The target was a DUF2007 domain-containing protein from Candidatus Aenigmatarchaeota archaeon.

Target sequence: MDAVFFIKKERYENIKNMLLSDDMVSRQSLDFRDNKVLGMENEGYYLKISGSKESIEKARKIIGSSGKELIGKEKELILKKINEQENDAVAGFGNIFG

Starting nanobody, numbered sequentially along the chain: EVQLVESGGGLVQAGGSLGLSCSASGLLLGDNVNGWYRQAPGKQREFVARILSGRKTYYADTVKGRFTISRDNAKNTVYLQMNSLKPEDTAVYYCSSLTADASQYWGQGTLVTVSS

All structures and binding effects described here were predicted by computation, and none was measured.

## Mutant 1

Y58F+Y59H+D101Y changed two CDR2 residues and one in CDR3. The starting binder had no reliable pose, so their original contacts were unknown. Predicted affinity went up, and this mutant became the parent sequence.

Phe58 lay against target Ser21, Asp23, Ser26 and Arg27. His59 only brushed target Arg27, and Tyr101 grazed target Asp34 and Tyr45. Removing Asp101 may have avoided repulsion from nearby target acids, but the three contributions could not be separated.

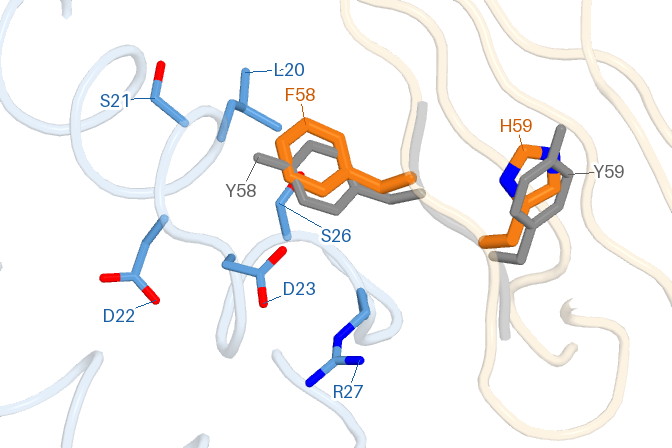
Y58F+Y59H near target Ser21, Asp23, Ser26 and Arg27, with old side chains gray, new ones orange and target residues blue. These views use one predicted model apiece and draw its polar contacts as dashes; the text follows the consensus of the predictions, so the two can differ.

## Mutant 2

In L28T+H59Y+A100P+A102S, CDR1's Leu28 had made no lasting contact and His59 had brushed target Arg27. In CDR3, Ala100 had grazed target Tyr12, Glu13 and Lys16, while Ala102 rested on target Tyr12 and Tyr45. The change was neutral for predicted binding, and the parent stayed.

Ser102 packed as alanine had, and the other three residues remained peripheral, consistent with an interface that had hardly changed.

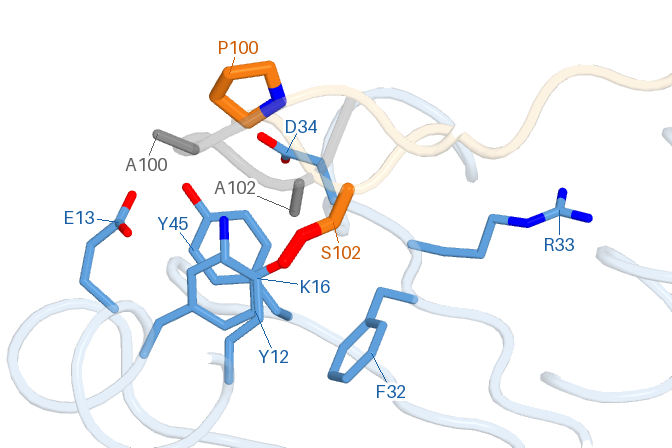
A102S+A100P beside target Tyr12, Glu13, Lys16 and Tyr45.

## Mutant 3

A100P+A102S+S103A replaced the same two alanines, plus Ser103, which had no steady partner. Compared with the parent, it produced equivalent modelled binding and was not kept.

Pro100 and Ser102 made backbone hydrogen bonds to target Lys16 and Tyr12, respectively, and Ala103 settled against target Arg33, Asp34 and Tyr45. Binder Leu52 lost its contact with target Leu20, however, perhaps offsetting those gains.

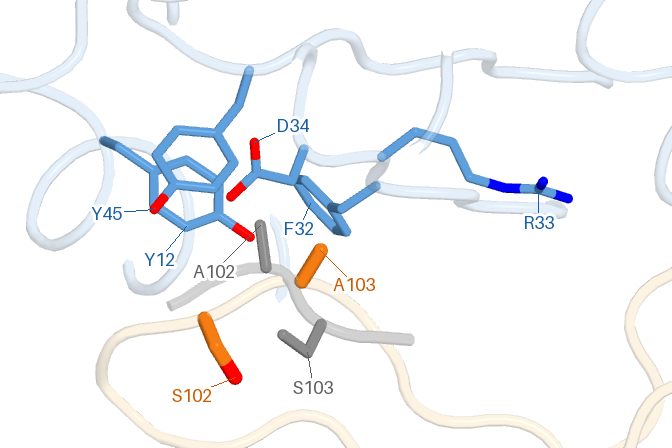
A102S+S103A beside target Tyr12, Arg33, Asp34 and Tyr45.

## Mutant 4

L52F+L98T+A102L altered three packing residues: CDR2's Leu52 on target Leu20, CDR3's Leu98 on target Lys16 and Phe32, and Ala102 on the two target tyrosines. Predicted affinity fell sharply, and the parent was retained.

No dependable pose emerged. Threonine may have offered too little hydrophobic surface at 98, or the larger residues at 52 and 102 may have crowded the target.

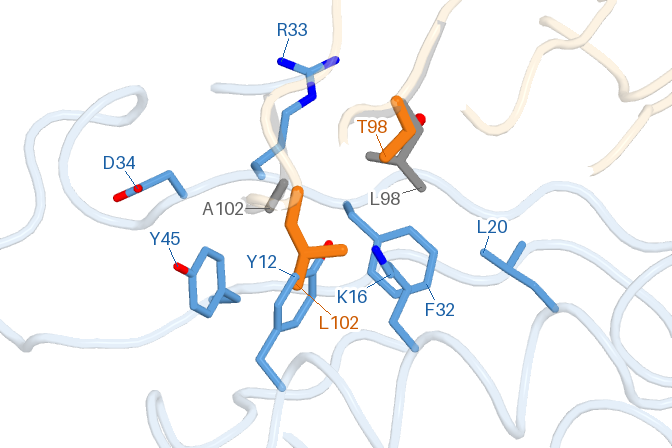
A102L+L98T laid onto the parent's pose, near target Tyr12, Lys16, Phe32 and Tyr45.

## Mutant 5

F58A+Y101R+A102G removed the ring lying on the target's Ser21–Arg27 stretch, the tyrosine grazing target Asp34 and Tyr45, and the methyl group by target Tyr12. The binder was predicted to be less sticky, so the mutations were dropped.

Its placement was uncertain. Alanine and glycine both offer less packing surface, and glycine can loosen a loop, so several explanations were plausible.

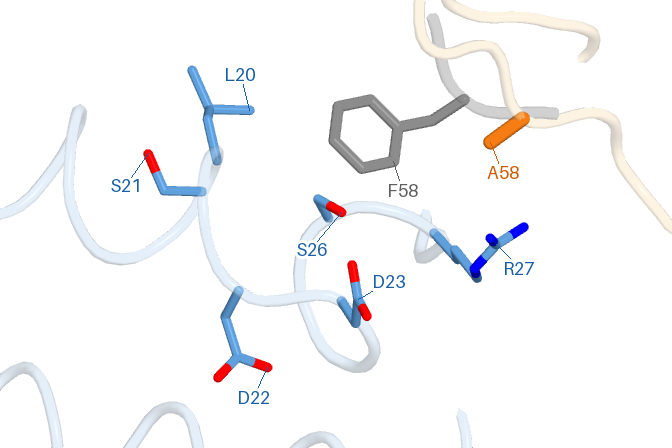
F58A beside target Ser21, Asp23, Ser26 and Arg27.

## Mutant 6

Next came V33T+T99P+A100P+A102S. CDR1's Val33 had packed on target Leu20, Thr99 and Ala100 had lightly touched the target helix around Lys16, and Ala102 had rested on target Tyr12 and Tyr45. Relative to the parent, predicted affinity was greatly raised, and this became the new parent sequence.

Thr33 still met target Leu20, and Pro100 remained marginal. Pro99, Tyr101 and Ser102 formed backbone hydrogen bonds to target Lys16, Glu13 and Tyr12, respectively. Binder Leu52 gained target Ser21, while Phe58 lost target Asp23.

Proline restricts backbone motion, so consecutive prolines may have held CDR3 in a shape suited to the helix. A100P+A102S had appeared in two neutral mutants, which pointed toward V33T, T99P or the combination.

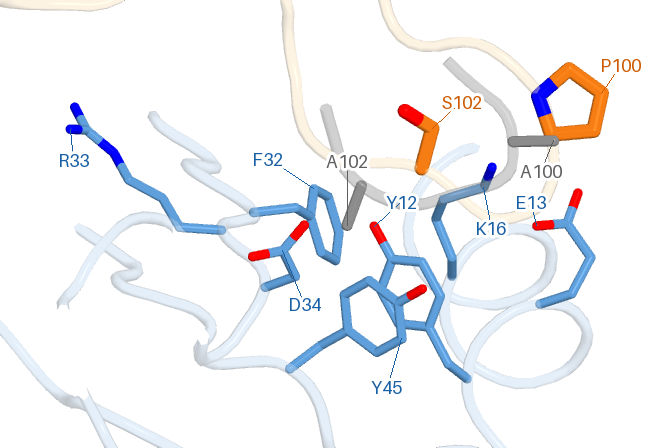
A102S+A100P near target Tyr12, Glu13, Lys16 and Tyr45.

## Mutant 7

F58Y+L98G+P99V+Y101F changed Phe58, then on target Ser26 and Arg27, and Leu98, on target Lys16 and Phe32. It also replaced Pro99 and Tyr101, whose backbone bonds reached target Lys16, Glu13 and Tyr45. The computed verdict was a steep drop in affinity, leaving the parent in place.

The binder had no settled pose. The aromatic swaps were conservative, so likelier causes were the lost leucine side chain and a more flexible CDR3.

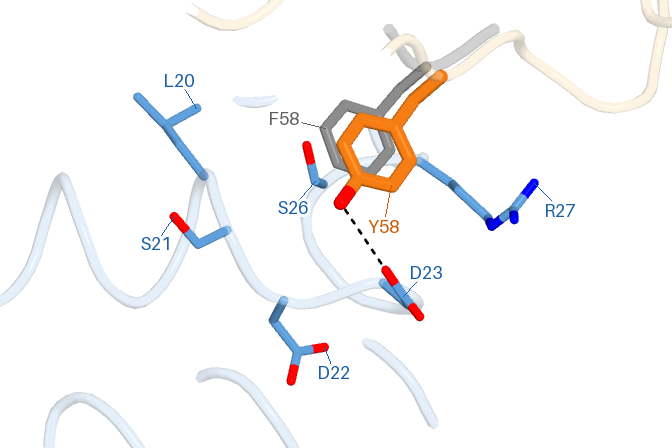
F58Y beside target Ser21, Asp23, Ser26 and Arg27.

## Mutant 8

Before F58G+S102A+S103T, Phe58 had covered target Ser26 and Arg27, Ser102 had bonded through backbone to target Tyr12, and Ser103 had hydrogen-bonded to target Asp34. The change badly hurt predicted binding and was discarded.

Ala102 kept its backbone bond, and Thr103 bonded to the backbone of target Asp34 and reached target Val37. Gly58 made no lasting contact. Binder Arg50, Leu52 and Gln39 also lost interactions with target Ser26, Ser21 and Asn87, respectively, suggesting that the missing ring may have unsettled CDR2 and beyond.

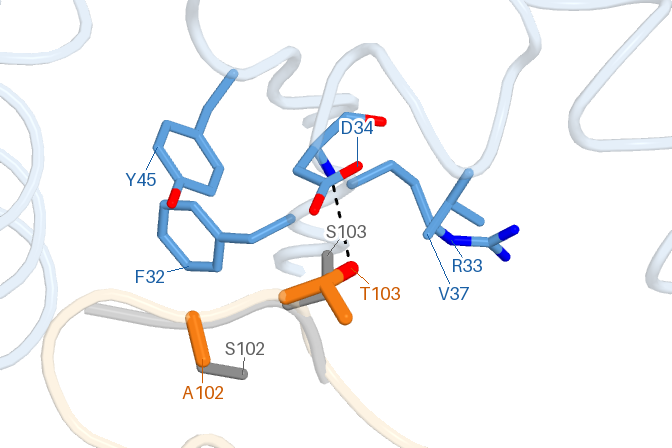
S103T+S102A beside target Asp34, Val37 and Tyr45.

## Mutant 9

N32S+H59Y+L98I replaced CDR1's Asn32, which had no stable contact, His59 at the edge of target Arg27, and Leu98 on target Lys16 and Phe32. It produced tighter predicted binding than the parent and took its place.

Ser32 and Tyr59 remained peripheral, but Ile98 added target Leu20 to leucine's partners. Binder Ser103 gained packing on target Tyr45, while Tyr101 lost its bond to that residue and Arg50 left target Leu30. Isoleucine branches closer to the backbone and may have fitted this hydrophobic patch better, although it was not tested alone.

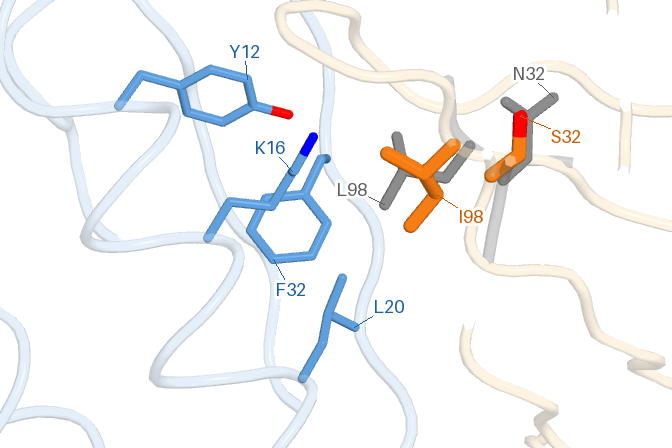
L98I+N32S with target Lys16, Leu20 and Phe32.

## Mutant 10

L52F+Y101P+S103L changed Leu52 on target Leu20 and Ser21, Tyr101 against target Glu13, and Ser103 on target Arg33, Asp34 and Tyr45. Predicted affinity went far down, and the parent stood.

No trustworthy pose remained. Proline lacks a backbone NH and so may have broken the bond to target Glu13, while either larger side chain could have caused crowding.

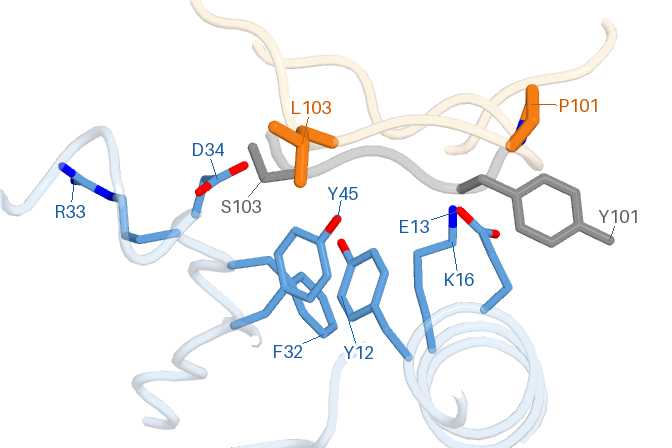
S103L+Y101P near target Glu13, Arg33, Asp34 and Tyr45.

## Mutant 11

F58M+Y101F+Q104Y altered Phe58 on target Ser21, Ser26 and Arg27, Tyr101 on target Glu13, and CDR3's Gln104, which had paired backbone to backbone with target Phe32. The modelled binder became much less sticky and was set aside.

Phe101 preserved tyrosine's contacts, but Met58 reached only target Ser26. Tyr104 packed on target Asp31 and Phe32 and bonded to the backbone of target Leu30, losing the original pairing. Binder Arg50 also lost a bond to target Ser26. Positions 58 and 104 were therefore the likelier sources of the loss.

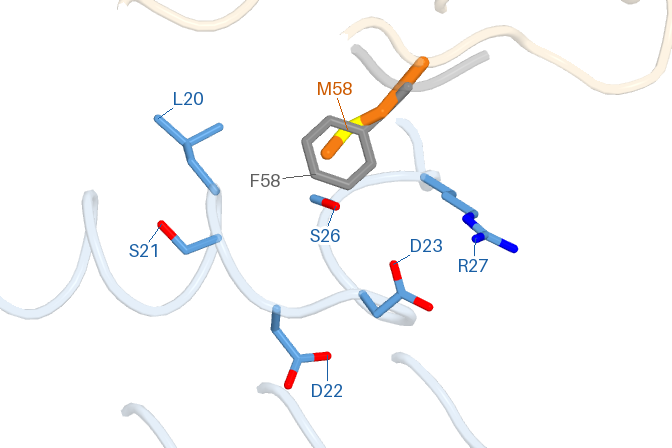
F58M beside target Ser21, Ser26 and Arg27.

## Mutant 12

R50T+K56H+F58R+Y101H mainly concerned CDR2. Arg50 had packed on target Leu20 and hydrogen-bonded to target Ser26, and Lys56 had formed a salt bridge with target Asp23. Phe58 had lain by target Arg27, and Tyr101 by target Glu13. Predicted affinity was greatly lowered, so the parent was kept.

The pose was unresolved. Threonine probably could not match arginine's reach, mostly neutral histidine makes a poor salt-bridge partner, and Arg58 may have repelled target Arg27.

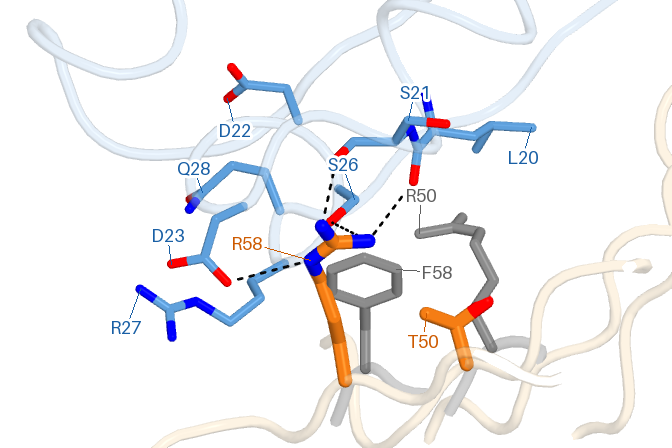
F58R+R50T near target Leu20, Asp23, Ser26 and Arg27.

## Mutant 13

L28T+S53P+F58Y replaced two residues without steady contacts, Leu28 and CDR2's Ser53, along with Phe58 on target Ser21, Ser26 and Arg27. The affinity prediction came back flat, and the parent continued.

Thr28 and Pro53 stayed out of contact. Tyr58 kept a ring on the patch and added hydrogen bonds to target Asp23 and the backbone of target Ser21. Binder framework residues Gln39, Pro41 and Tyr94 lost some packing, which may have cancelled any benefit.

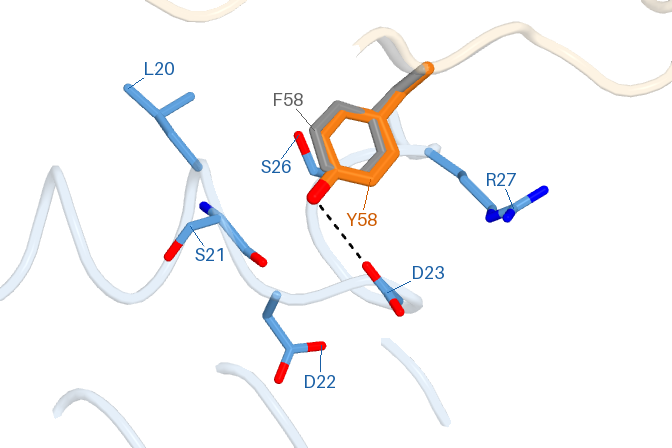
F58Y near target Ser21, Asp23, Ser26 and Arg27.

## Mutant 14

R50H+L52K+S103G changed Arg50 and Leu52, which had shared target Leu20, and Ser103 on target Arg33, Asp34 and Tyr45. The change was strongly harmful to predicted binding and was not adopted.

The binder docked differently. His50 and Gly103 had no steady partners, while Lys52 formed salt bridges with target Asp31 and Glu86. A charge beside hydrophobic target Leu20, together with the lost arginine bonds, plausibly disfavored the original pose.

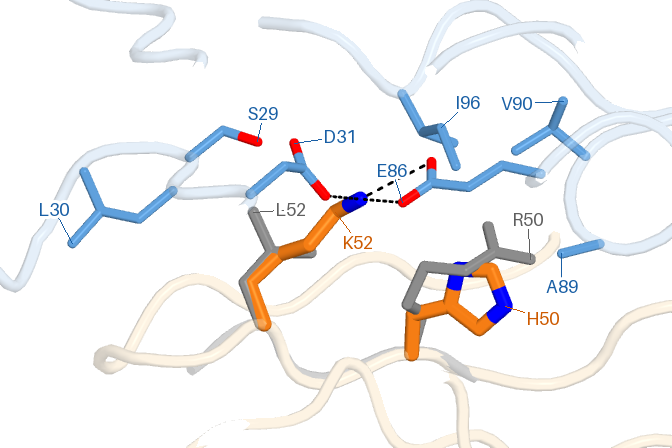
L52K+R50H near target Asp31 and Glu86, with the parent laid onto the new pose.

## Mutant 15

R50E+K56R+Y101R replaced the binder's partners for target Ser26, Asp23 and Glu13, respectively. Compared with the parent, it gave much looser predicted binding and was dropped.

Glu50 only skimmed target Leu20 and Ser26. Arg56 traded the salt bridge for a bond to the backbone of target Ser21, while Arg101 kept the Glu13 contacts. In the framework, Arg45 gained salt bridges to target Asp31 and Glu86, but Gln39 lost its hold on the neighboring target helix. The weakened CDR2 contacts seemed the likeliest cause.

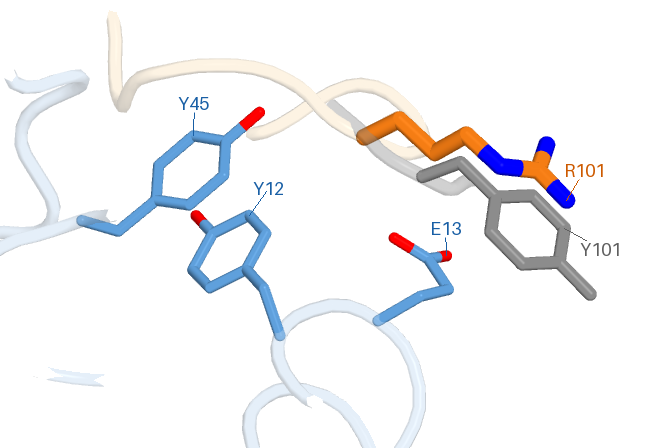
Y101R beside target Tyr12, Glu13 and Tyr45.

## Mutant 16

F58Y+Y101N+S103G changed Phe58 on the target's Ser21–Arg27 stretch, Tyr101 on target Glu13, and Ser103 on target Arg33, Asp34 and Tyr45. Predicted affinity stayed about the same, as did the parent sequence.

Tyr58 again bonded to target Ser21 and Asp23, while Gly103 made only faint contacts. Asn101 retained packing and a backbone bond to target Glu13 and added one to target Tyr45, suggesting that position 101 did not require a ring.

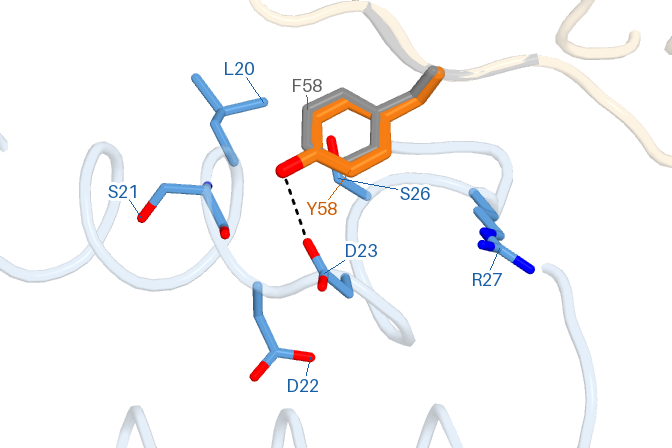
F58Y alongside target Ser21, Asp23, Ser26 and Arg27.

## Mutant 17

R50G+P100V+Y101F removed Arg50 from target Leu20 and Ser26, Pro100 from the fringe of target Glu13 and Lys16, and the hydroxyl from Tyr101, which lay on target Glu13. The binder was predicted to be far less sticky, and the parent was retained.

No convincing pose was found. Phe101 had preserved its contacts in mutant 11, so losing the arginine or the proline's stiffness was the more probable explanation.

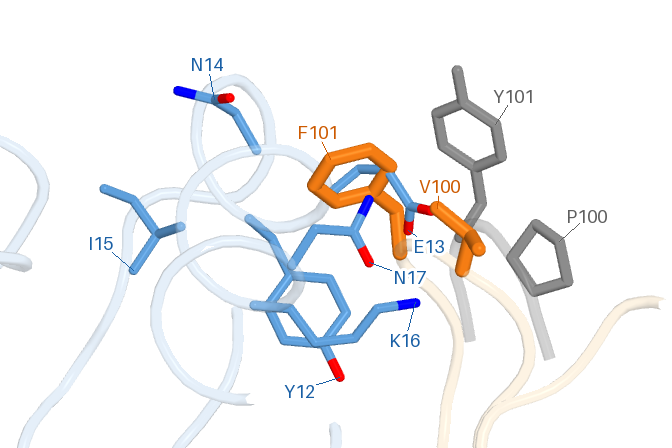
Y101F+P100V laid onto the parent's pose, near target Tyr12, Glu13 and Lys16.

## What the target wanted

Mutant 9 was the best design overall, with far stronger predicted binding than the start. It carried N32S+V33T+Y58F+L98I+T99P+A100P+D101Y+A102S.

Final sequence: EVQLVESGGGLVQAGGSLGLSCSASGLLLGDSTNGWYRQAPGKQREFVARILSGRKTFYADTVKGRFTISRDNAKNTVYLQMNSLKPEDTAVYYCSSIPPYSSQYWGQGTLVTVSS

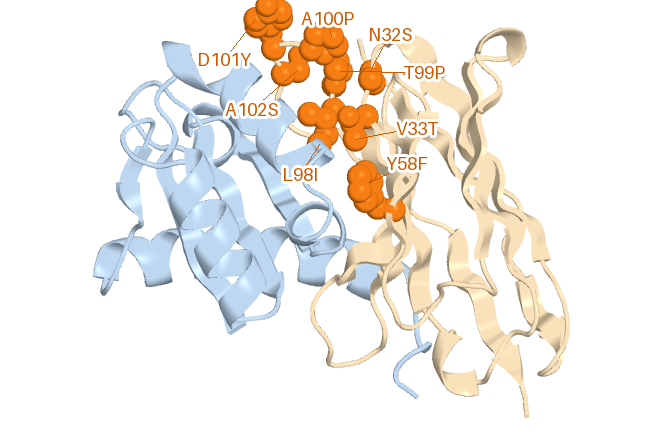
The final complex, with the target pale blue, the binder pale orange and side chains changed from the start as orange spheres.

Because mutations always came in groups, each preference was an inference. In CDR2, the predictions favored Arg50 for bonding to target Ser26, Leu52 on target Leu20, Lys56 opposite target Asp23, and Phe or Tyr at 58 against target Ser26 and Arg27.

In CDR3, they favored a branched hydrophobe at 98, with isoleucine reaching target Lys16, Leu20 and Phe32. They also favored prolines at 99 and 100, small residues at 102 and 103, and intact backbone bonds to target Tyr12, Glu13, Lys16 and Phe32, the last made by Gln104.

The binder framework contributed too, though it was never mutated. Tyr37 and Phe47 met the target's Arg27–Leu30 segment, while Gln39, Pro41, Arg45, Val92, Tyr94 and Leu111 held its C-terminal region, from Glu86 to Phe97.

The changes to avoid, as far as these predictions went, were replacing Arg50 or Leu52, removing the ring at 58, shrinking residue 98, putting proline at 101, and adding bulk at 102 to 104.